Biochemist: The target is the DUF5615 family PIN-like protein from Inquilinus limosus, or possibly one domain of it: MTAPGFLIDECLSRALCGIAHNRGYAAQALVDLGRAGLKDWDVMTIAAERDLVLVTNNVIDFLALYALRLLHPGVVLLKGHIHGRDQQCRAFAAALDDIDTDPDVVNLAIEVVPGAPSHWSVQRYPLSKP

The starting binder is an antibody Fv, with a heavy chain (HC) and a light chain (LC): VH: EVQLVESGGGLIQPGGSLRLSCVVSGFTVSSAGMSWIRQAPGKGLEWVSVIWINGDTLYADSVKGRFTISRDSSQNTLYLQMNSLRAEDTAVYYCARLGPDDPAWGQGTLVTVSS VL: DIQMTQSPSPLSASVGDRVTITCQASQDVEPAVNWYQQKPGKAPKLLIHDTSSLQAGVPSRFSGSGSGTDFTFTISSLQPEDIATYYCQQVGSTSHTFGGGTKVEIK

A model of the two together, with the target as the first chain:
């Protein structure tokens, strides 16, 4: 069982890297790897090549892309109206709380949805090509 | 009862090598992010390196290429291999366990690099 | 690597004073910022993690805030046992740099 590392999508705050690092998880931000404007396919490819769990708020597009893969490191989906750095950090921290309990997220989606105020609903479910 | 105990410090000439050890107890060394931090006598803290749970590493620019962080789960030990030592590497070296809820530091081991 | 410029250094204050220490990052890398307390002869102790989150067991007079390049650590009412050197640490994607430290003394 391999503990995950994370790749933070360019539309999310780079602060998410520090959130992961303080918990002992490796993390990289896409914006630190080069120019902006990578296509979603390229982002997923980078995540797979580096064995990193992508963290993104582009739920629809990445659900479709990851459903085509036989094997991937996992994906964290920040769904709903998660606005600004503070909310993104809290949502990601909720995902990490779930991952702390079971770090094997291969071929899984970890979906975070706002619940009651200041509360997050976290689900994990299979996401891969059959 | 998390404990971290550093050893391997001492007096070394410039250009020499040392390997620091940090024996941990109360947890498995590979189950937490681990870091080395140093403090020159009378000076502030300086981050040196980190190894994350998945084994990936990161280094400060001042030590990159000369120092290597590693761990051995069978010995429950974190290591810092220090090569091409310089006078400015003189410091107390601490190992530290990163969160999530229970960060911990060792008491440090002194490395002195002097002719 | 990102530099963290910490001020003031040193700082003298009276018991009961509000103490404010700042750290400024050399670039906006959106770090998570940790704050540590170090007493003479001791290893540092983490007080604040992720910019504003208080470690368990740390008194509520300690707080942290900030974003961008500017980060602030506050002691709302200085106590005699708070005499120590305080350090910020930026935890960014590519480096985990400490500030230079602020020695807090009672005048």
């Amino acid at each position: 069982m391999t503990a995950p590392g994370f790749l933070i999508d360019e539309c999310l705050s780079r602060a998410l890297c520090g959130i992961a690092h303080n918990r002992g998880y490796a993390a990289q931000a896409l914006v630190d790897l080069g120019r902006a404007g990578l296509k979603d396919w390229d982002v997923m490819t980078i995540a797979a090549e580096r064995d990193l769990v992508l963290v993104t708020n582009n739920v629809i597009d990445f659900l479709a892309l990851y459903a085509l893969r036989l094997l991937h490191p996992g994906v964290v989906l920040l769904k709903g109206h998660i606005h600004g750095r503070d909310q993104q950090c809290r949502a990601f921290a909720a995902a990490l709380d779930d991952i702390d309990t079971d770090p094997d997220v291969v071929n899984l989606a970890i979906e975070v949805v706002p619940g009651a105020p200041s509360h997050w609903s976290v689900q994990r479910y299979p996401l891969s090509k059959p | 009862e998390v404990q971290l105990v550093e050893s391997g410090g001492g007096l070394i000439q410039p250009g020499g090598s040392l390997r620091l050890s940090c024996v941990v107890s109360g947890f498995t060394v590979s189950s937490a992010g681990m870091s080395w931090i140093r403090q020159a006598p009378g000076k502030g803290l300086e981050w040196v390196s980190v190894i994350w749970i998945n084994g990936d590493t990161l280094y400060a620019d001042s030590v990159k290429g000369r120092f290597t962080i590693s761990r051995d789960s069978s010995q429950n030990t974190l290591y810092l291999q220090m090569n091409s030592l310089r006078a400015e590497d003189t410091a107390v070296y601490y190992c530290a366990r990163l969160g999530p809820d229970d960060p911990a530091w060792g008491q440090g081991t002194l490395v002195t690099v002097s002719s | 690597d990102i530099q963290m410029t910490q001020s003031p250094s040193p700082l003298s204050a009276s018991v009961g004073d509000r103490v404010t220490i700042t750290c400024q990052a050399s670039q906006d890398v959106e770090p998570a910022v940790n704050w540590y307390q170090q007493k003479p002869g001791k290893a540092p102790k983490l007080l604040i993690h992720d910019t504003s989150s208080l470690q368990a067991g740390v008194p509520s007079r300690f707080s942290g805030s900030g974003s961008g390049t500017d980060f602030t650590f506050t002691i709302s009412s200085l106590q005699p046992e708070d005499i120590a050197t305080y350090y910020c640490q930026q935890v960014g994607s590519t480096s985990h740099t400490f500030g230079g430290g602020t020695k807090v003394e009672i005048k």

Where does it sit?

Structural biologist: Along the target helix that includes R14 to R23, and over the following loop, G24 to A26. The LC covers much of the helix, while HC CDR-H2 meets the loop. Numbering is sequential along each chain, and residues without an HC or LC prefix belong to the target. All the structures and binding effects here are computed; none is measured.

Biochemist: Say I'm considering ordering LC V29I. Should it bind better or worse than the start?

Structural biologist: Worse, by prediction. LC V29, in CDR-L1, only grazes R14, and isoleucine makes no lasting target contact. Neighbouring LC E30 loses its hydrogen bond to the R14 backbone, so the extra bulk may disturb the loop.

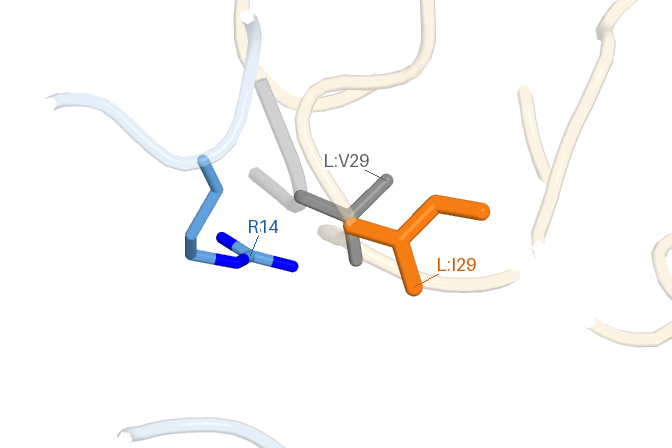
LC V29I beside target R14, with the old side chain gray, the new one orange and target residues blue. Throughout, dashed lines are the polar contacts of just the one model drawn; a bond that most other predictions lack is treated as absent in the text.

Biochemist: Does LC G92T give better affinity?

Structural biologist: No, poorer predicted affinity. This CDR-L3 position keeps its backbone hydrogen bond to H21, but LC H96 loses both its hydrogen bond and its packing with that histidine. That indirect loss may be the cost.

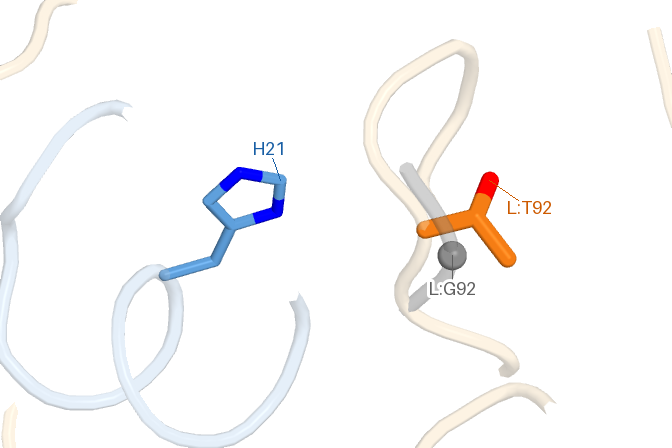
LC G92T beside target H21.

Biochemist: Would HC D56G be worth keeping?

Structural biologist: Not especially; modelled binding barely changes. The CDR-H2 aspartate rests against A26 and glycine gives that up, so the contact seems to count for little. The start remains the best design so far.

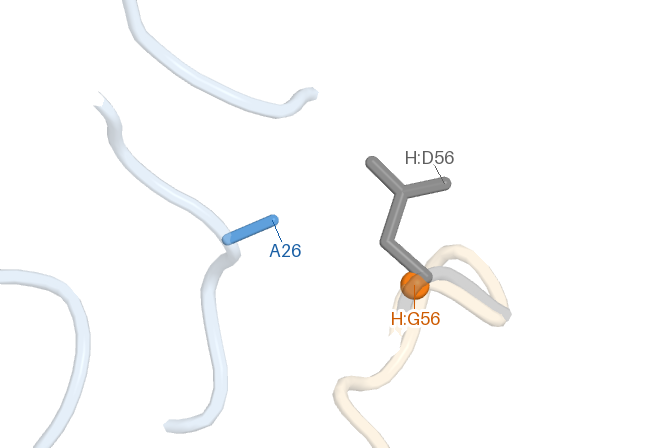
HC D56G beside target A26.

Biochemist: What do you expect from HC P100K with LC A32V?

Structural biologist: Probably improved binding, and both carry forward into the best design so far. In CDR-H3, lysine lies against R23 as proline did, bringing like charges close, but also forms a salt bridge with D97. In CDR-L1, valine extends alanine's contact with G18 to I19, a sensible nonpolar match. HC L98 also reaches G24, while LC D28 loses a hydrogen bond to R14. I can't divide the credit between the substitutions.

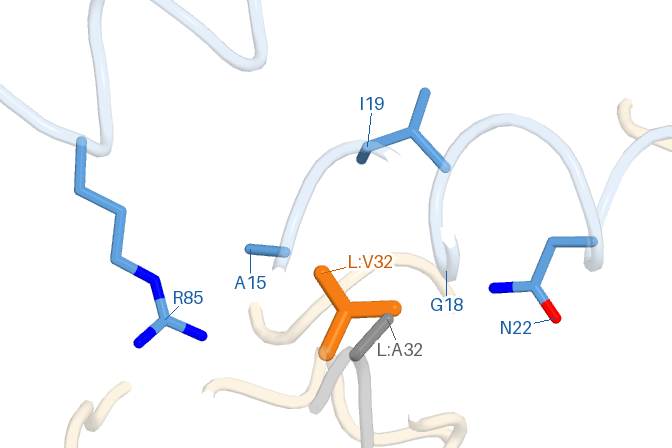
LC A32V with target A15, G18, I19, N22 and R85.

Biochemist: Is HC G33K with LC D50E harmful or helpful?

Structural biologist: Harmful, the prediction suggests. LC D50, in CDR-L2, touches I19 and hydrogen-bonds to N22; the longer glutamate trades that bond for a salt bridge with R23. HC G33, in CDR-H1, only skims G24, whereas lysine presses against it and bonds to the H21 backbone. Meanwhile HC I53 loses its hold on G24 and Y25. The new contacts seem not to repay those displaced, though either substitution could be responsible.

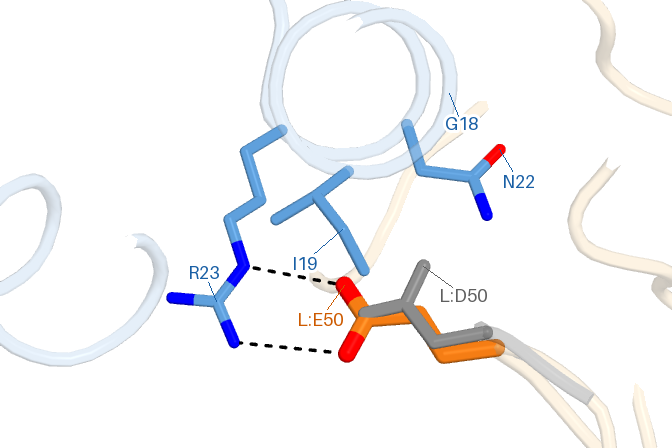
LC D50E with target G18, I19, N22 and R23.

Biochemist: Would LC V91L with LC G92V bind better or worse than the best design so far?

Structural biologist: Neither; it's predicted to be about the same. Leucine stays against N22 but shifts from G18 to H21, and valine gives up glycine's backbone bond to H21. CDR-L1 gains some packing and the HC K100 salt bridge goes, so gains and losses may cancel.

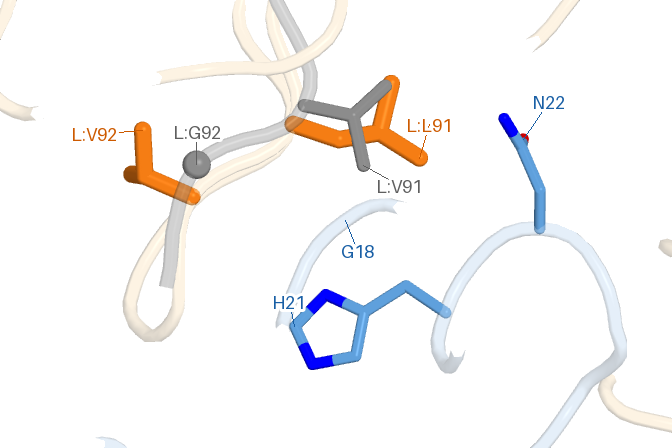
LC V91L and LC G92V with target G18, H21 and N22.

Biochemist: Does HC L98F with LC D50Y raise affinity?

Structural biologist: No, computed affinity falls. Phenylalanine in CDR-H3 adds N22 to leucine's contact with G24. Tyrosine keeps aspartate's contact with I19 but drops the N22 hydrogen bond, and HC K100 loses R23 and D97. As with LC D50E, losing that N22 bond accompanies a decline, but a second substitution again clouds the cause.

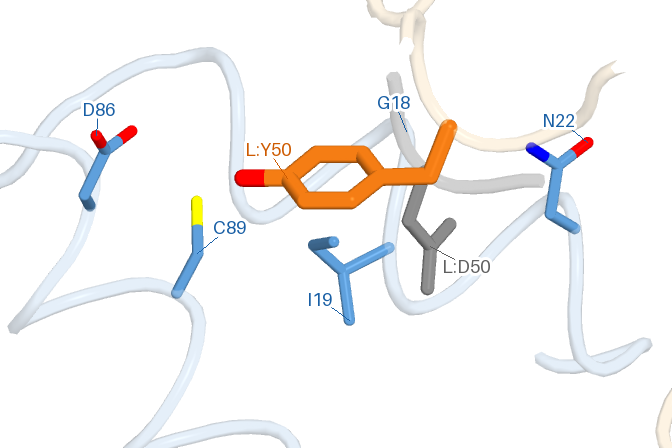
LC D50Y with target G18, I19, N22, D86 and C89.

Biochemist: Would LC E30Q with LC D50N be worth adopting?

Structural biologist: Not particularly; predicted binding hardly moves. Glutamine preserves glutamate's hydrogen bonds to S13 and the backbones of R14 and A15, and still lies along R14. Asparagine preserves the I19 contact and N22 bond. Both amides resemble the acids they replace, so shape and hydrogen bonding appear to matter more here than charge.

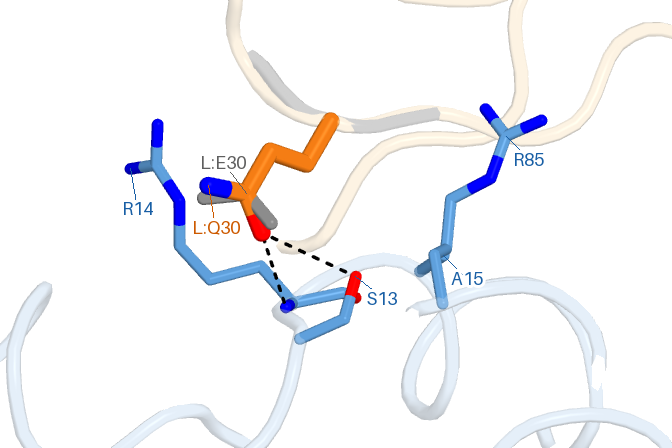
LC E30Q with target S13, R14, A15 and R85.

Biochemist: What's the expected outcome of LC V32L with LC T94S?

Structural biologist: Probably unchanged binding. Leucine adds A15 to valine's contacts with G18 and I19, while serine in CDR-L3 loses threonine's slight touch on D32. The LC E30 backbone bond to A15 and the HC K100 salt bridge disappear, perhaps offsetting the extra packing.

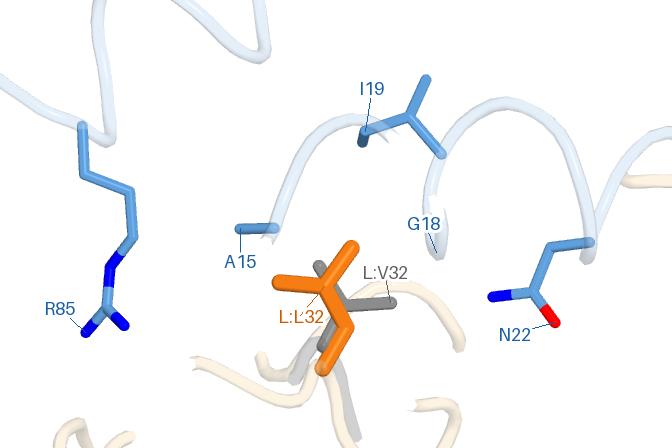
LC V32L with target A15, G18, I19, N22 and R85.

Biochemist: Does HC N54D help or harm?

Structural biologist: Neither, in the model. Asparagine and aspartate alike only brush A3, G5 and A26 from CDR-H2, leaving the new charge no obvious partner. HC D56 loses its A26 contact, which again looks dispensable.

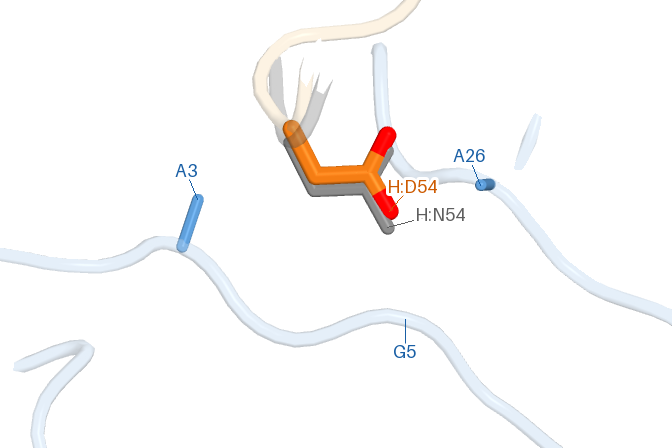
HC N54D with target A3, G5 and A26.

Biochemist: If I ordered HC I53G, would binding be better or worse?

Structural biologist: About the same, by prediction. Isoleucine contacts A3, G24 and Y25, and its backbone bonds to that of G24; glycine merely grazes T2. But HC G33 takes over the backbone bond to G24, HC D56 bonds to Q28, and LC D28 forms a salt bridge with R85. That rearrangement may compensate.

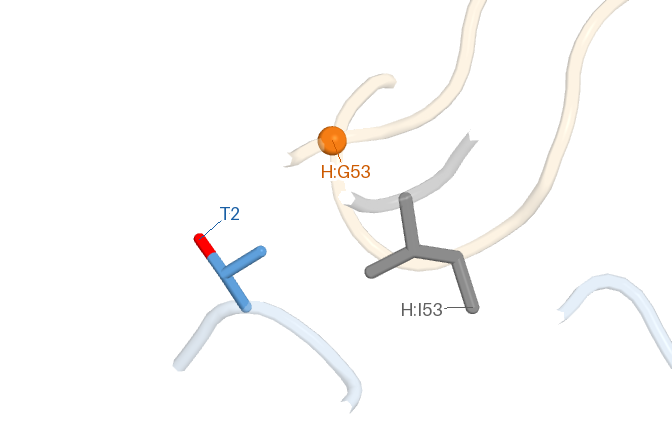
HC I53G near target T2, with the old binder laid onto the new pose.

Biochemist: Does HC W52L improve affinity?

Structural biologist: No, modelled affinity is about equal. Tryptophan in CDR-H2 covers H21, G24, Y25 and A26, and hydrogen-bonds to the Y25 backbone. Leucine reaches the same residues without the bond, although HC L98 slips off G24. Nonpolar coverage seems to be this position's main job.

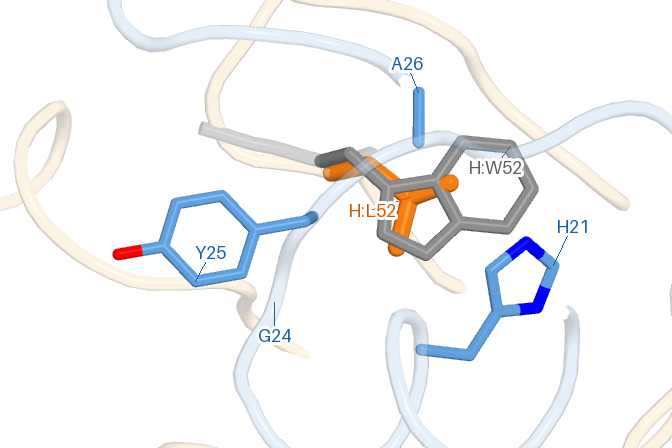
HC W52L with target H21, G24, Y25 and A26.

Biochemist: Would HC W52F be worth keeping?

Structural biologist: Yes, predicted binding improves, and it joins the best design so far. Phenylalanine covers the same residues as tryptophan, without the Y25 hydrogen bond, and the HC K100 salt bridge is lost too. The contacts don't explain the gain. Perhaps a compact, flat ring fits this loop better than either tryptophan or leucine.

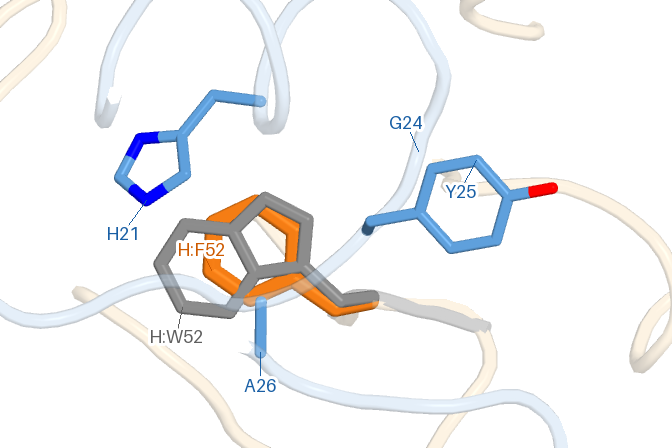
HC W52F with target H21, G24, Y25 and A26.

Biochemist: What should I expect from HC G33N with LC E30L?

Structural biologist: Probably greatly diminished binding. Leucine loses all of glutamate's contacts with S13, R14 and A15, and only skims R85. Asparagine, unlike glycine, sits firmly against G24 and bonds to the Y25 backbone, while HC F52 loses G24 and Y25. Stripping a polar network and crowding the target loop could both contribute.

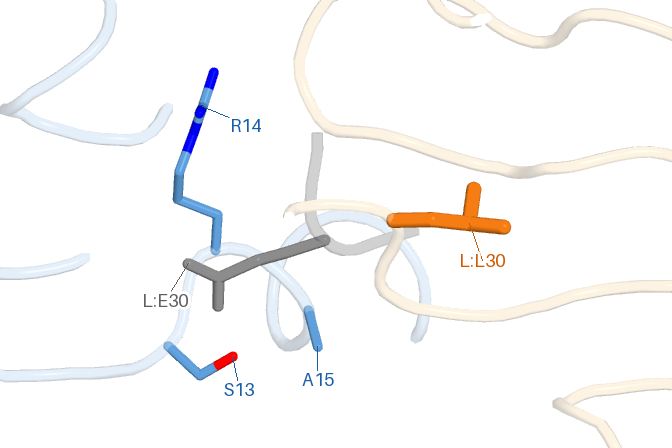
LC E30L with target S13, R14 and A15.

Biochemist: Is LC V91I with LC G92N harmful or helpful?

Structural biologist: Neither, according to the prediction. Isoleucine keeps valine's contacts with G18 and H21, and asparagine keeps the backbone bond to H21. So LC position 92 needn't be glycine, at least with a changed neighbour. The HC K100 salt bridge returns without evident benefit.

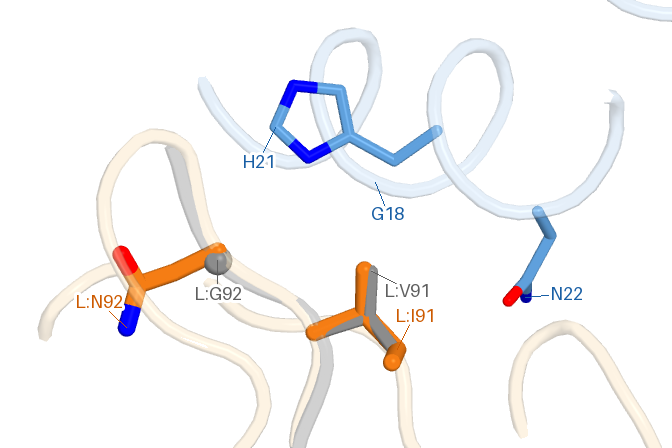
LC V91I and LC G92N with target G18, H21 and N22.

Biochemist: And HC G33T: better or worse binding?

Structural biologist: Worse; predicted binding drops. Where glycine scarcely meets G24, threonine nestles against it and bonds to its backbone. However, HC F52 and HC I53 both lose G24, including the HC I53 backbone bond. This substitution stands alone, and with the lysine and asparagine variants it suggests that a side chain here displaces CDR-H2.

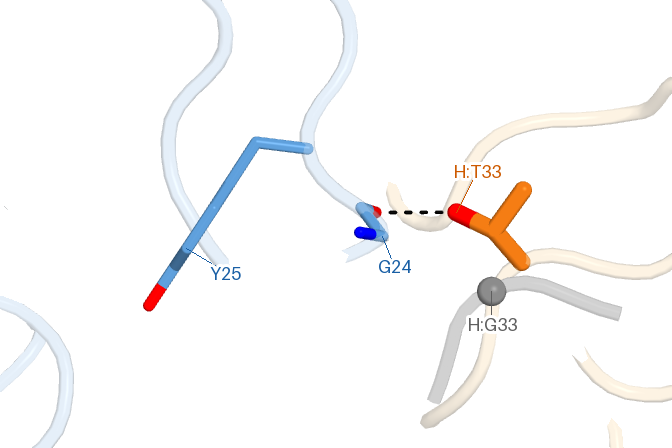
HC G33T with target G24 and Y25.

Biochemist: Which design comes out best overall?

Structural biologist: The one carrying HC W52F, HC P100K and LC A32V. It is predicted to bind far better than the start, with a confidently modelled interface. Its sequence is: VH: EVQLVESGGGLIQPGGSLRLSCVVSGFTVSSAGMSWIRQAPGKGLEWVSVIFINGDTLYADSVKGRFTISRDSSQNTLYLQMNSLRAEDTAVYYCARLGKDDPAWGQGTLVTVSS VL: DIQMTQSPSPLSASVGDRVTITCQASQDVEPVVNWYQQKPGKAPKLLIHDTSSLQAGVPSRFSGSGSGTDFTFTISSLQPEDIATYYCQQVGSTSHTFGGGTKVEIK

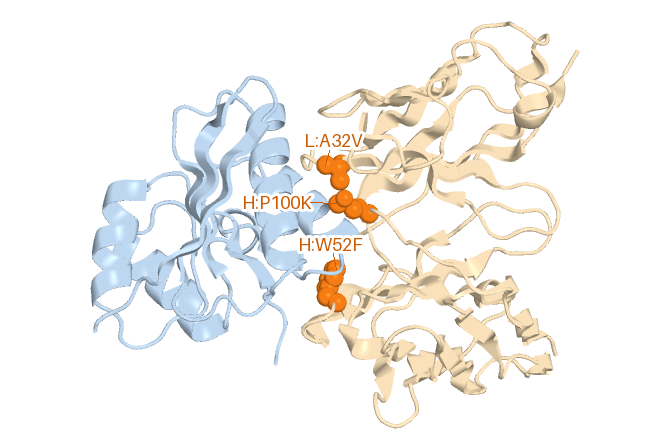
The whole final complex, with the target pale blue, the binder pale orange and side chains that differ from the start as orange spheres.

Biochemist: So what does this target want from a binder?

Structural biologist: The predictions favor close nonpolar contact, flanked by well-placed hydrogen bonds. Over H21 and G24 to A26, they favor phenylalanine at HC 52, with glycine at HC 33 leaving it room. Along the helix, they favor aliphatic side chains at LC 32 and LC 91, against G18, I19 and H21. Lysine at HC 100 arrives with valine at LC 32 as a favorable pair, though its salt bridge seems optional.

For the polar contacts, they favor glutamate or glutamine at LC 30, facing S13 to A15, and aspartate or asparagine at LC 50, facing N22. LC N34 and the HC G99 backbone also bond to N22, LC H96 to H21, and LC S93 to D32, but those positions are untested. HC 53, HC 54 and HC 56 tolerate the substitutions tried.

The predictions argue against a side chain at HC 33, and against LC V29I or LC G92T alone. Less certainly, since the evidence comes from paired substitutions, they also disfavor leucine at LC 30 and longer or bulkier residues at LC 50.